# Reshaping a nanobody's interface with a bacterial toxin–antitoxin protein

The starting design was a 121-residue nanobody that lay mainly across the β-strands of its target, the cytotoxic translational repressor of a toxin–antitoxin stability system from Ferranicluibacter rubi. All structures and changes in binding described here are computed predictions, not measurements.

Target: MKRVAYSKQAESYLKRVQPRRRKAIVEKIEAYARGESVDAKPLKGGAMVRIRIGGDRAIVDSLTALVIVVKVGPRGDVYKE

Starting nanobody: QVQLVESGGRLVQTGGSLRLSCAASGDTSNIHAMGWFRQAPGKEREFVAAIILDNDSTYYADSVAGRFTISRDNAKNTVALQMNSLKPEDTAIYYCAALSVDSSGRGKYYWGQGTQVTVSS

Predicted complex (target, then binder):
Amino acid sequence: MKRVAYSKQAESYLKRVQPRRRKAIVEKIEAYARGESVDAKPLKGGAMVRIRIGGDRAIVDSLTALVIVVKVGPRGDVYKE
Amino acid sequence: QVQLVESGGRLVQTGGSLRLSCAASGDTSNIHAMGWFRQAPGKEREFVAAIILDNDSTYYADSVAGRFTISRDNAKNTVALQMNSLKPEDTAIYYCAALSVDSSGRGKYYWGQGTQVTVSS
Repeated sequence: MKRVAYSKQAESYLKRVQPRRRKAIVEKIEAYARGESVDAKPLKGGAMVRIRIGGDRAIVDSLTALVIVVKVGPRGDVYKE
Repeated sequence: QVQLVESGGRLVQTGGSLRLSCAASGDTSNIHAMGWFRQAPGKEREFVAAIILDNDSTYYADSVAGRFTISRDNAKNTVALQMNSLKPEDTAIYYCAALSVDSSGRGKYYWGQGTQVTVSS
């Protein structure tokens, strides 16, 4: 299982969203870190994956032992590709 | 582009200490995390430690927790790995790594050339 690390932007967003959305985001990212199937799309350039969590998106990387959540937010605020 | 330069690897005795340094140069404005990996002969590259640059959170492999400390050195985008209580199994080439993510969400890993750490019994 890979460890999950959050950027400052991701931490701030998670603190201010509704608890139900926060729980859904965290659960999905942790499932990804365990290697479980999630709604995820590799981004062009190869190092990043976008995970869809309802109306939210997370951009994560996957170092050998870490999943770094670089950015999370609603659809319109998170760049893809 | 980002260039990473490691320094500090050398031969030390069991129980000794060593400090590695890694400086990032070039287009460093988008670096989100820096860290250290290592590779011993005949083994896969393994994670050692990482620091998230916007909040200074640190993460360690279980095999080094309590003995190694990652920190920012004297300048932004420079990191150090303080290695204490060294053991022969810490012998490896240590690589600095950086994760850069641009404004379009494209991420790229950058790797240094590595610095050899050898721990004698």

Numbering runs sequentially along each chain. The binder's CDR1 rested on target Val70, CDR2 covered target Ala5 to Lys8, and CDR3 reached target Met48, Asp61 and Ile68. The binder's framework residues Phe37 and Phe47 covered target Leu63 to Leu66. Each variant was compared with the working design, the best found up to that point.

## Asp102→Ser + Arg106→Pro

The interface after Asp102→Ser + Arg106→Pro was predicted to be less stable. In CDR3, Asp102 had lacked a steady partner and Arg106 had only grazed target Lys44 and Met48. The variant had no reliable placement, which the loss of such faint contacts does not explain.

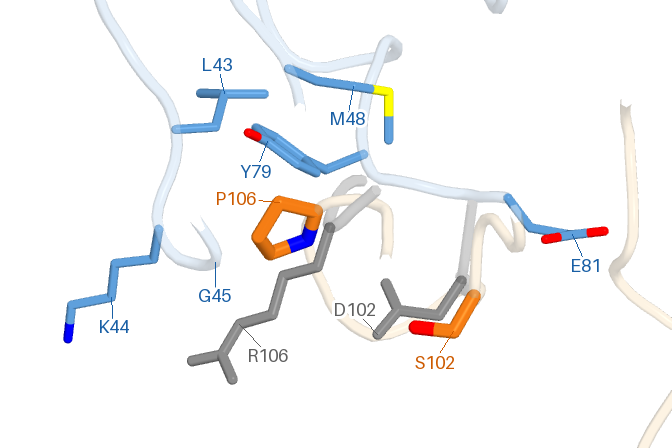
Arg106→Pro and Asp102→Ser near target Leu43, Lys44, Met48 and Tyr79, with old side chains gray, new ones orange and target residues blue. Dashes in these pictures mark polar contacts in a single prediction; a bond that most other predictions lack is treated as absent in the text.

## Asp54→Ser + Arg106→Pro + Lys108→Gln

With Asp54→Ser + Arg106→Pro + Lys108→Gln, the binder was expected to bind about as before. Pro106 settled against target Leu43 and Met48, and binder Asp102 gained a backbone hydrogen bond to target Lys71. In CDR2, however, Ser54 and Asn55 lost hydrogen bonds to the target backbone, perhaps offsetting those gains. Gln108 gave up a faint contact with target Ala47. The working design stayed unchanged.

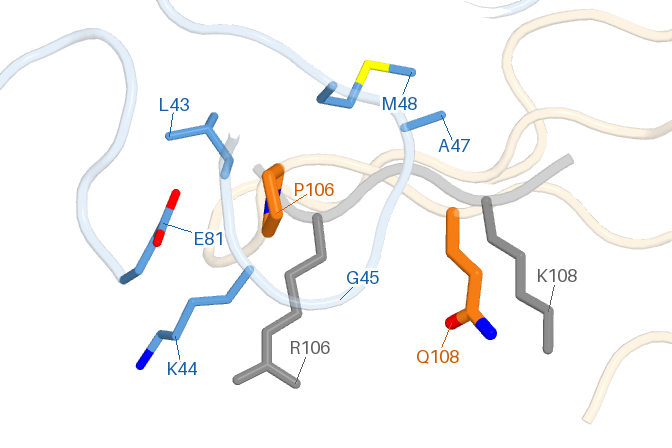
Arg106→Pro and Lys108→Gln near target Leu43, Ala47 and Met48.

## His32→Asp + Arg106→Glu + Gly107→Trp

His32→Asp + Arg106→Glu + Gly107→Trp made for a worse predicted binder, with no dependable pose. CDR1's His32 had leaned on target Val70, a poor neighbor for a carboxylate. Tryptophan may also have crowded CDR3 where glycine had skimmed target Gly45, Ala47 and Met48.

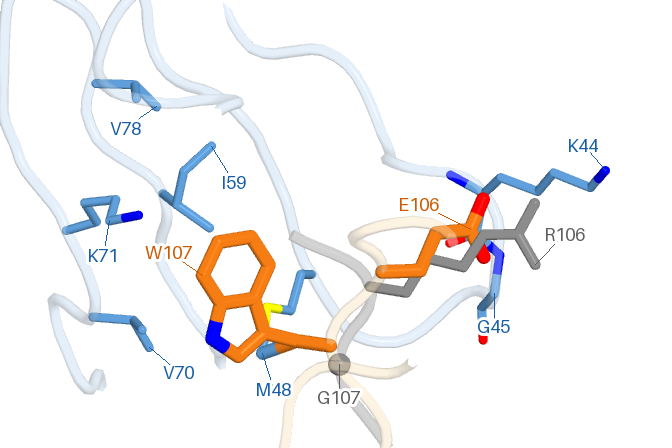
Gly107→Trp and Arg106→Glu near target Lys44, Gly45 and Met48.

## Ala33→Pro + Ser104→Tyr + Lys108→Gly

The modelled interface after Ala33→Pro + Ser104→Tyr + Lys108→Gly was less stable, and its geometry uncertain. The old residues had only brushed target Ile68, Tyr79 and Ala47, respectively. Proline in CDR1 or glycine in CDR3 might instead have disturbed loop shape.

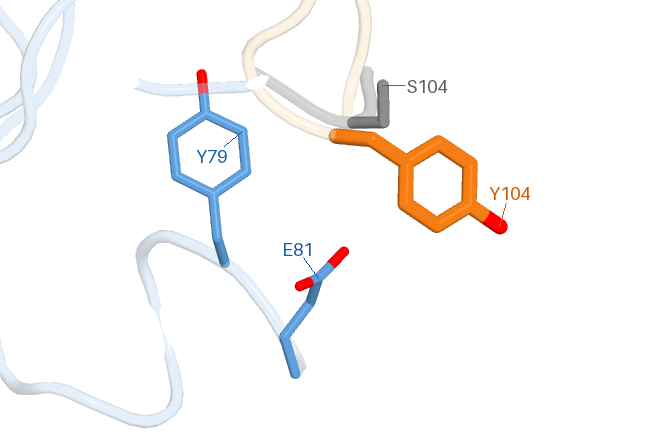
Ser104→Tyr near target Tyr79 and Glu81.

## Asp54→Gly + Gly107→Glu + Tyr109→Arg

With Asp54→Gly + Gly107→Glu + Tyr109→Arg, the binder was predicted to bind less avidly, and no convincing pose emerged. CDR3's Tyr109 had covered target Ala47 and Leu63 while hydrogen-bonding to target Asp61. Arginine could pair with that acid but lacks the aromatic ring, and Gly54 removed a side chain that had met target Ser7 and Lys8.

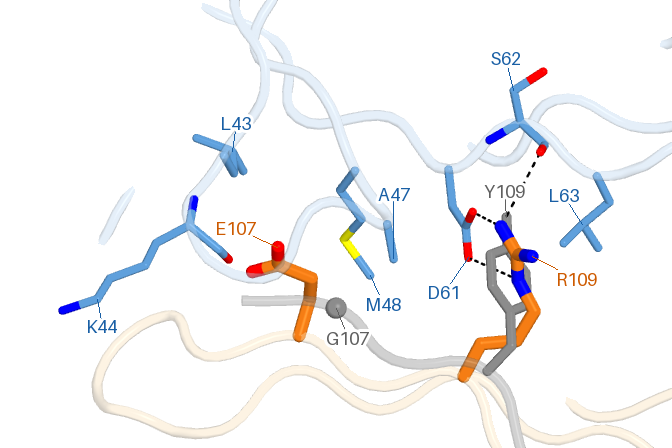
Tyr109→Arg and Gly107→Glu near target Ala47, Met48, Asp61 and Leu63.

## Asp54→Ser + Tyr59→Asp + Leu99→Met

Asp54→Ser + Tyr59→Asp + Leu99→Met gave a poorer predicted binder that could not be placed reliably. CDR2's Tyr59 had covered target Ala5 and Leu66, a nonpolar patch unlikely to welcome aspartate. Methionine also altered the CDR3 side chain resting on target Asp61 and Ile68, so the cause remained ambiguous.

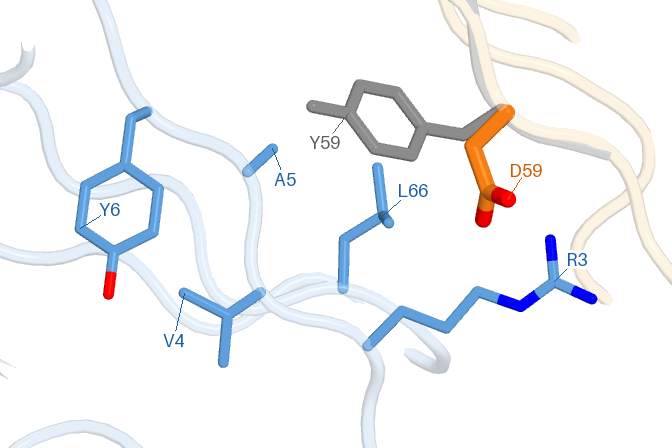
Tyr59→Asp, overlaid on the working design's pose, near target Arg3, Ala5 and Leu66.

## Ile52→Thr + Ser57→Val + Arg106→Lys

After Ile52→Thr + Ser57→Val + Arg106→Lys, the computed interface was less stable and lacked a clear pose. CDR2's Ile52 had bridged target Ala5 and Ile68, which the smaller, polar threonine probably covered less well. The other two positions had made only glancing contacts.

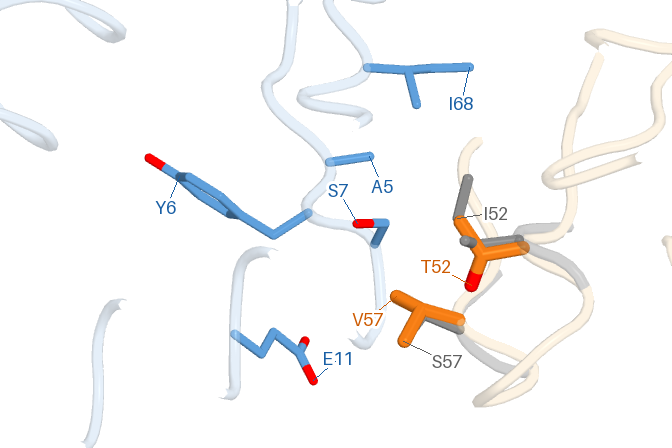
Ile52→Thr and Ser57→Val near target Ala5, Glu11 and Ile68.

## Val101→Pro + Ser104→Asn + Arg106→His

With Val101→Pro + Ser104→Asn + Arg106→His, weaker binding was expected, and the placement was doubtful. Of these CDR3 residues, only Val101 had been firmly seated, against target Met48 and Val70. Proline is also nonpolar, but its restricted backbone may have bent the loop away.

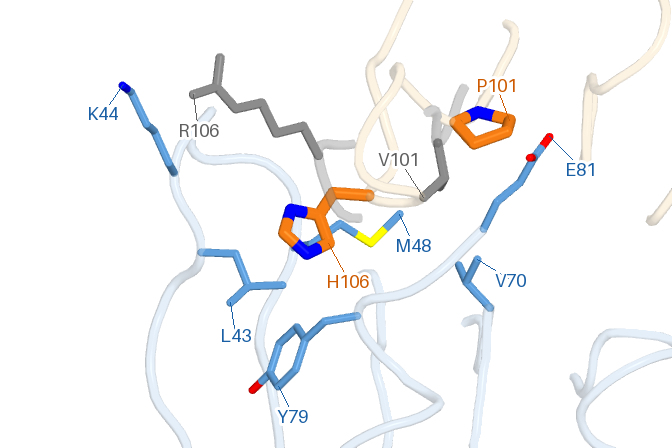
Arg106→His and Val101→Pro near target Lys44, Met48 and Val70.

## Ala50→Tyr + Asn55→Ile + Tyr109→Arg

Ala50→Tyr + Asn55→Ile + Tyr109→Arg produced a worse predicted binder with no settled orientation. CDR2's Asn55 had hydrogen-bonded to target Glu11 and the backbone of target Tyr6, which an isoleucine side chain cannot do. Tyr50 added bulk near target Leu66, and position 109 again lost its ring.

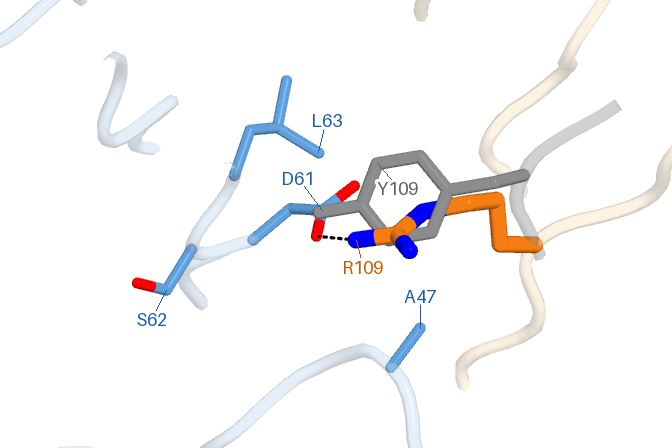
Tyr109→Arg near target Ala47, Asp61 and Leu63.

## Tyr59→Gly + Leu99→Gln + Ser104→Asp

The interface after Tyr59→Gly + Leu99→Gln + Ser104→Asp was modelled as less stable, without a trustworthy pose. Glycine removed the ring over target Ala5 and Leu66, while glutamine made the partner of target Ile68 polar. Both probably cost hydrophobic contact.

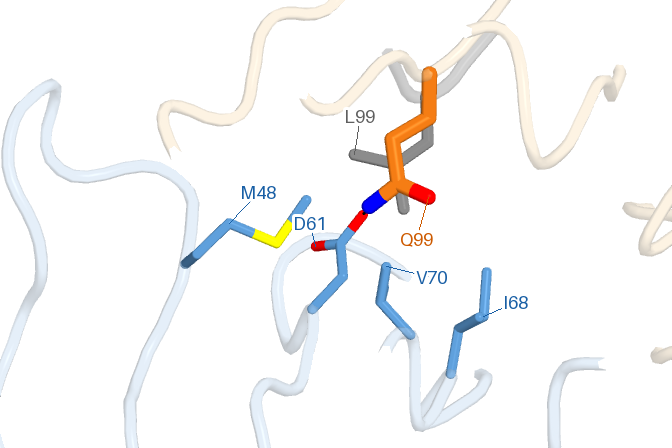
Leu99→Gln near target Met48, Asp61, Ile68 and Val70.

## Asp54→Ser + Ser103→Arg + Tyr109→Trp

With Asp54→Ser + Ser103→Arg + Tyr109→Trp, the binder was predicted to bind more avidly. Trp109 kept tyrosine's hydrogen bond to target Asp61 and its contact with target Leu63, while trading target Ala47 for Ile68. Ser54 retained the hydrogen bond to the backbone of target Lys8, and Arg103, like serine, only brushed target Tyr79.

The larger ring plausibly suited this nonpolar patch, although its effect was not isolated. All three swaps entered the working design.

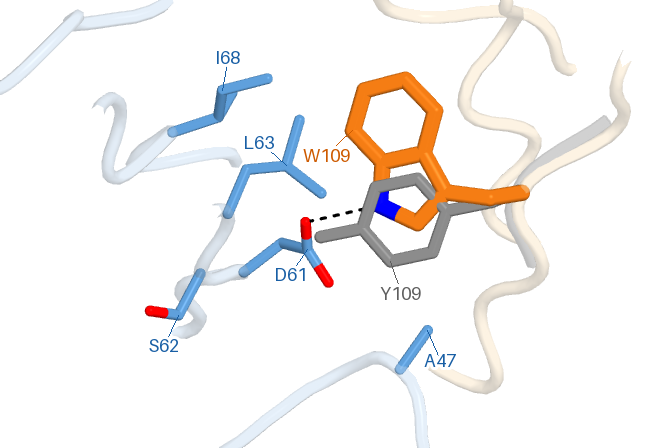
Tyr109→Trp near target Ala47, Asp61, Leu63 and Ile68.

## His32→Ile + Arg106→Pro

His32→Ile + Arg106→Pro made for a far better predicted binder. Ile32 gave target Val70 a fully nonpolar partner. Whereas Arg106 had lain against target Lys44, a like charge, Pro106 nestled against target Leu43 and Tyr79.

The pose shifted. Binder Val101 reached target Lys71, and the backbone of binder Asp102 hydrogen-bonded to it, while CDR2 lost hydrogen bonds to target Tyr6 and Lys8. Proline may have braced CDR3, but it had brought no net gain in earlier combinations, so context probably mattered. Both swaps joined the working design.

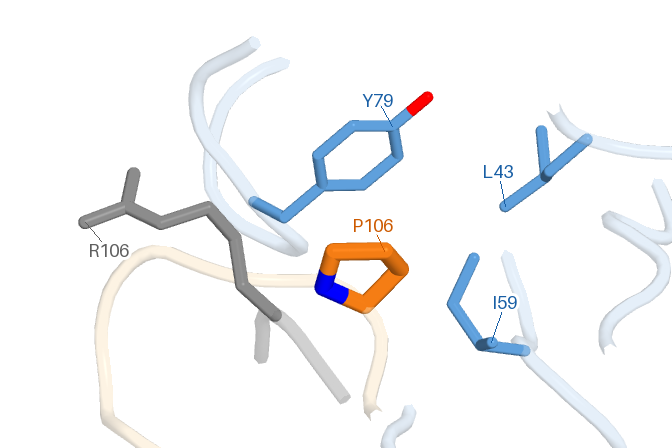
Arg106→Pro, with the old binder overlaid on the new pose, near target Leu43, Ile59 and Tyr79.

## Ile32→Glu + Trp109→Phe

The interface after Ile32→Glu + Trp109→Phe was predicted to be far less stable, with no credible pose. Glutamate put a charge where isoleucine had met target Val70. Phenylalanine offered a smaller ring where tryptophan now spanned target Leu63, Thr64 and Ile68. Either could have been costly.

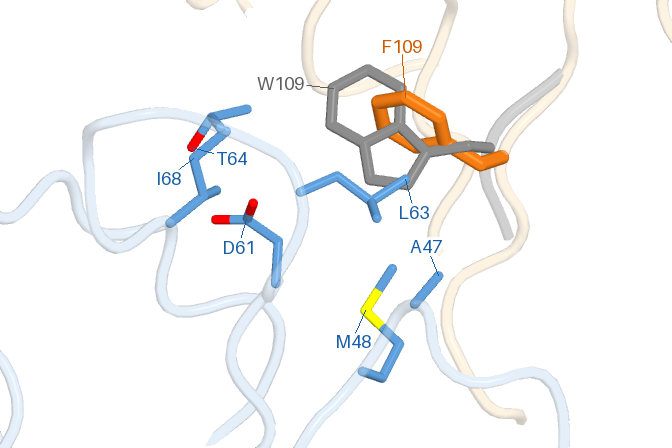
Trp109→Phe, overlaid on the working design's pose, near target Asp61, Leu63, Thr64 and Ile68.

## Ala33→Tyr + Pro106→Ile

With Ala33→Tyr + Pro106→Ile, the binder was expected to bind much less avidly, and its position was unresolved. Tyrosine may have been too large where alanine had grazed target Ile68. Isoleucine kept a nonpolar partner for target Leu43 and Tyr79 but gave up proline's backbone constraint.

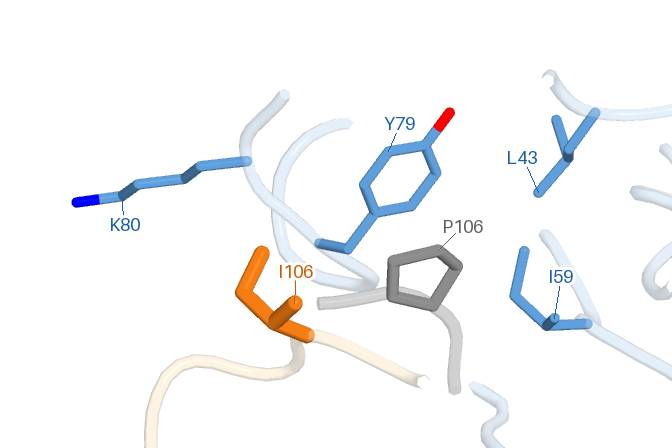
Pro106→Ile, overlaid on the working design's pose, near target Leu43, Ile59 and Tyr79.

## Asp102→Asn + Pro106→Arg

Asp102→Asn + Pro106→Arg yielded a far worse predicted binder. Arg106 left target Leu43 and Tyr79 and merely skimmed target Lys44 and Gly45, while Asn102 lost the backbone hydrogen bond to target Lys71. The binder regained hydrogen bonds to target Glu11 and Asp61, but these apparently could not compensate.

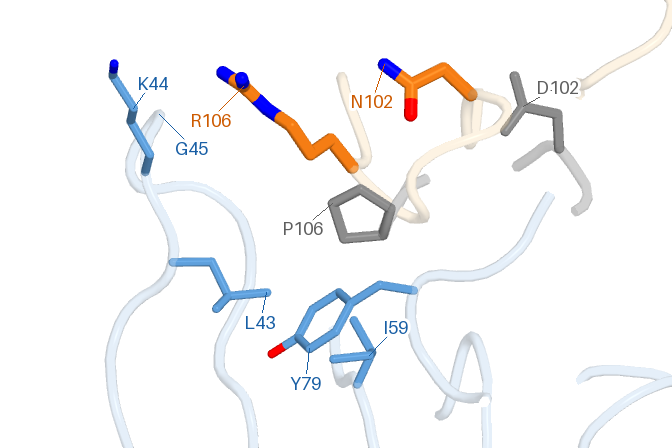
Pro106→Arg and Asp102→Asn near target Leu43, Lys44, Gly45 and Tyr79.

## Arg103→Pro + Ser104→Gly

The computed interface after Arg103→Pro + Ser104→Gly was about as stable as before. Backbone hydrogen bonds from Arg103 to target Lys71 and from Ser104 to target Lys80 gave way to light contacts, suggesting that this part of CDR3 was forgiving. The working design was retained.

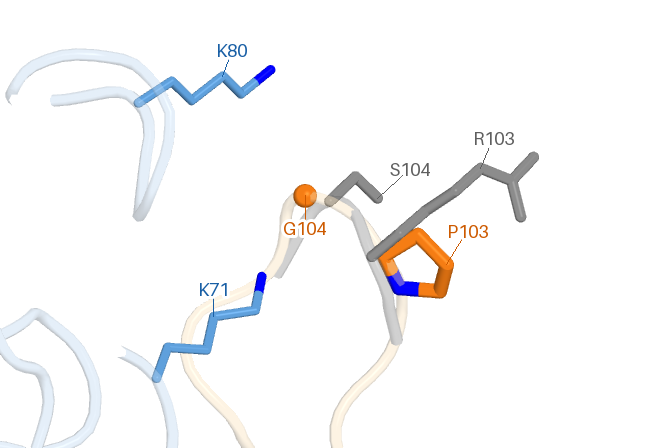
Ser104→Gly and Arg103→Pro near target Lys71 and Lys80.

## Pro106→Ala + Trp109→Tyr

With Pro106→Ala + Trp109→Tyr, far weaker binding was predicted. Ala106 held no steady contact where proline had met target Leu43 and Tyr79. Tyr109 hydrogen-bonded to target Asp61 but no longer reached target Thr64 or Ile68. Binder Val101 and Asp102 also let go of target Lys71, suggesting that the loop's contacts depended on one another.

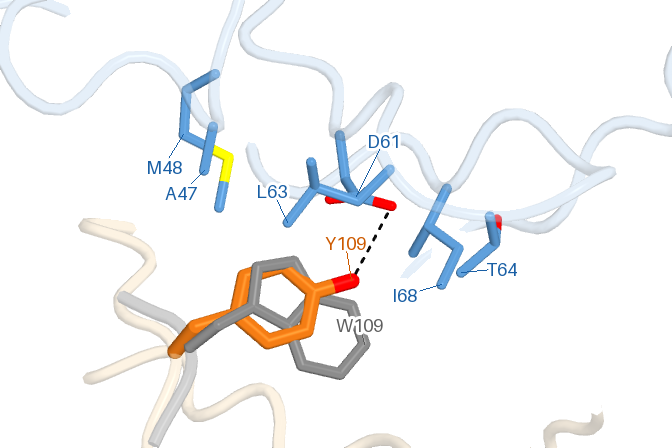
Trp109→Tyr near target Ala47, Asp61, Leu63, Thr64 and Ile68.

## Ile32→Asn + Pro106→Ile + Trp109→Tyr

Ile32→Asn + Pro106→Ile + Trp109→Tyr made for a much poorer predicted binder with no reliable pose. The swaps put a polar amide by target Val70, removed the proline beside target Leu43, and shrank the ring over target Ile68. Their separate costs could not be distinguished.

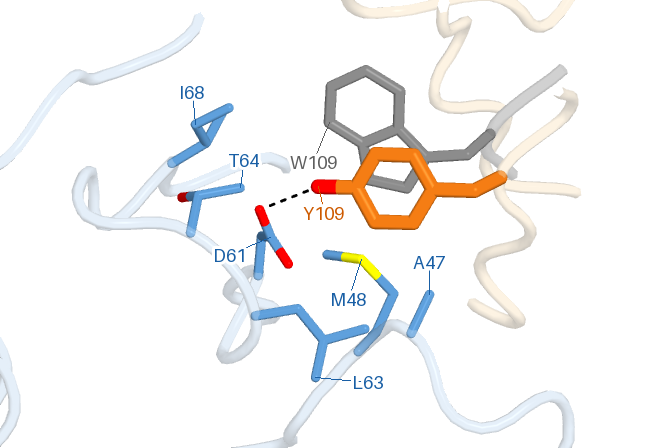
Trp109→Tyr near target Asp61, Leu63, Thr64 and Ile68.

## The resulting design and what the target wants

The best design carried His32→Ile + Asp54→Ser + Ser103→Arg + Arg106→Pro + Tyr109→Trp. It was predicted to bind far better than the start, with moderate confidence in the modelled interface.

Final nanobody: QVQLVESGGRLVQTGGSLRLSCAASGDTSNIIAMGWFRQAPGKEREFVAAIILSNDSTYYADSVAGRFTISRDNAKNTVALQMNSLKPEDTAIYYCAALSVDRSGPGKWYWGQGTQVTVSS

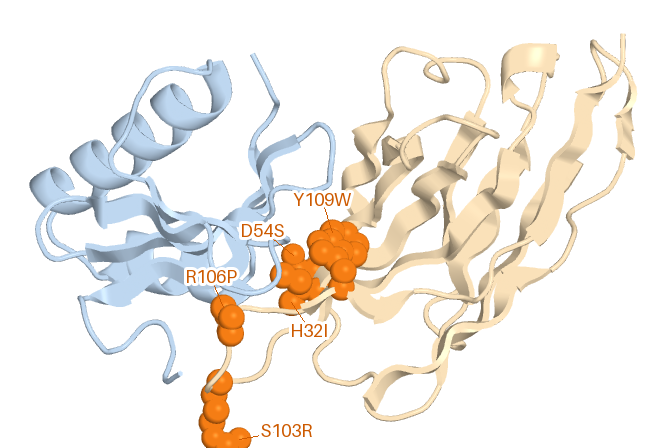
The whole final complex, with the target pale blue, the binder pale orange and side chains differing from the start as orange spheres.

The predictions favored nonpolar cover for the target's strands: binder Ile32 and Val101 on target Val70, binder Ile52 and Leu99 on target Ile68, and binder Tyr59 on target Ala5 and Leu66. Around target Leu63 and Thr64 they favored aromatic rings, namely the framework phenylalanines and the large Trp109.

In CDR3 they favored Pro106 against target Leu43 and Tyr79, with the loop backbone hydrogen-bonding to target Lys71. Binder positions 103 and 104 tolerated change, and CDR2's hydrogen bonds appeared expendable.

Although swaps were only tried in combination, the predictions argued against charged or small polar side chains at binder positions 32, 52, 59 and 99, against proline or bulk at 33, and against giving up Pro106 or Trp109 once both were in place.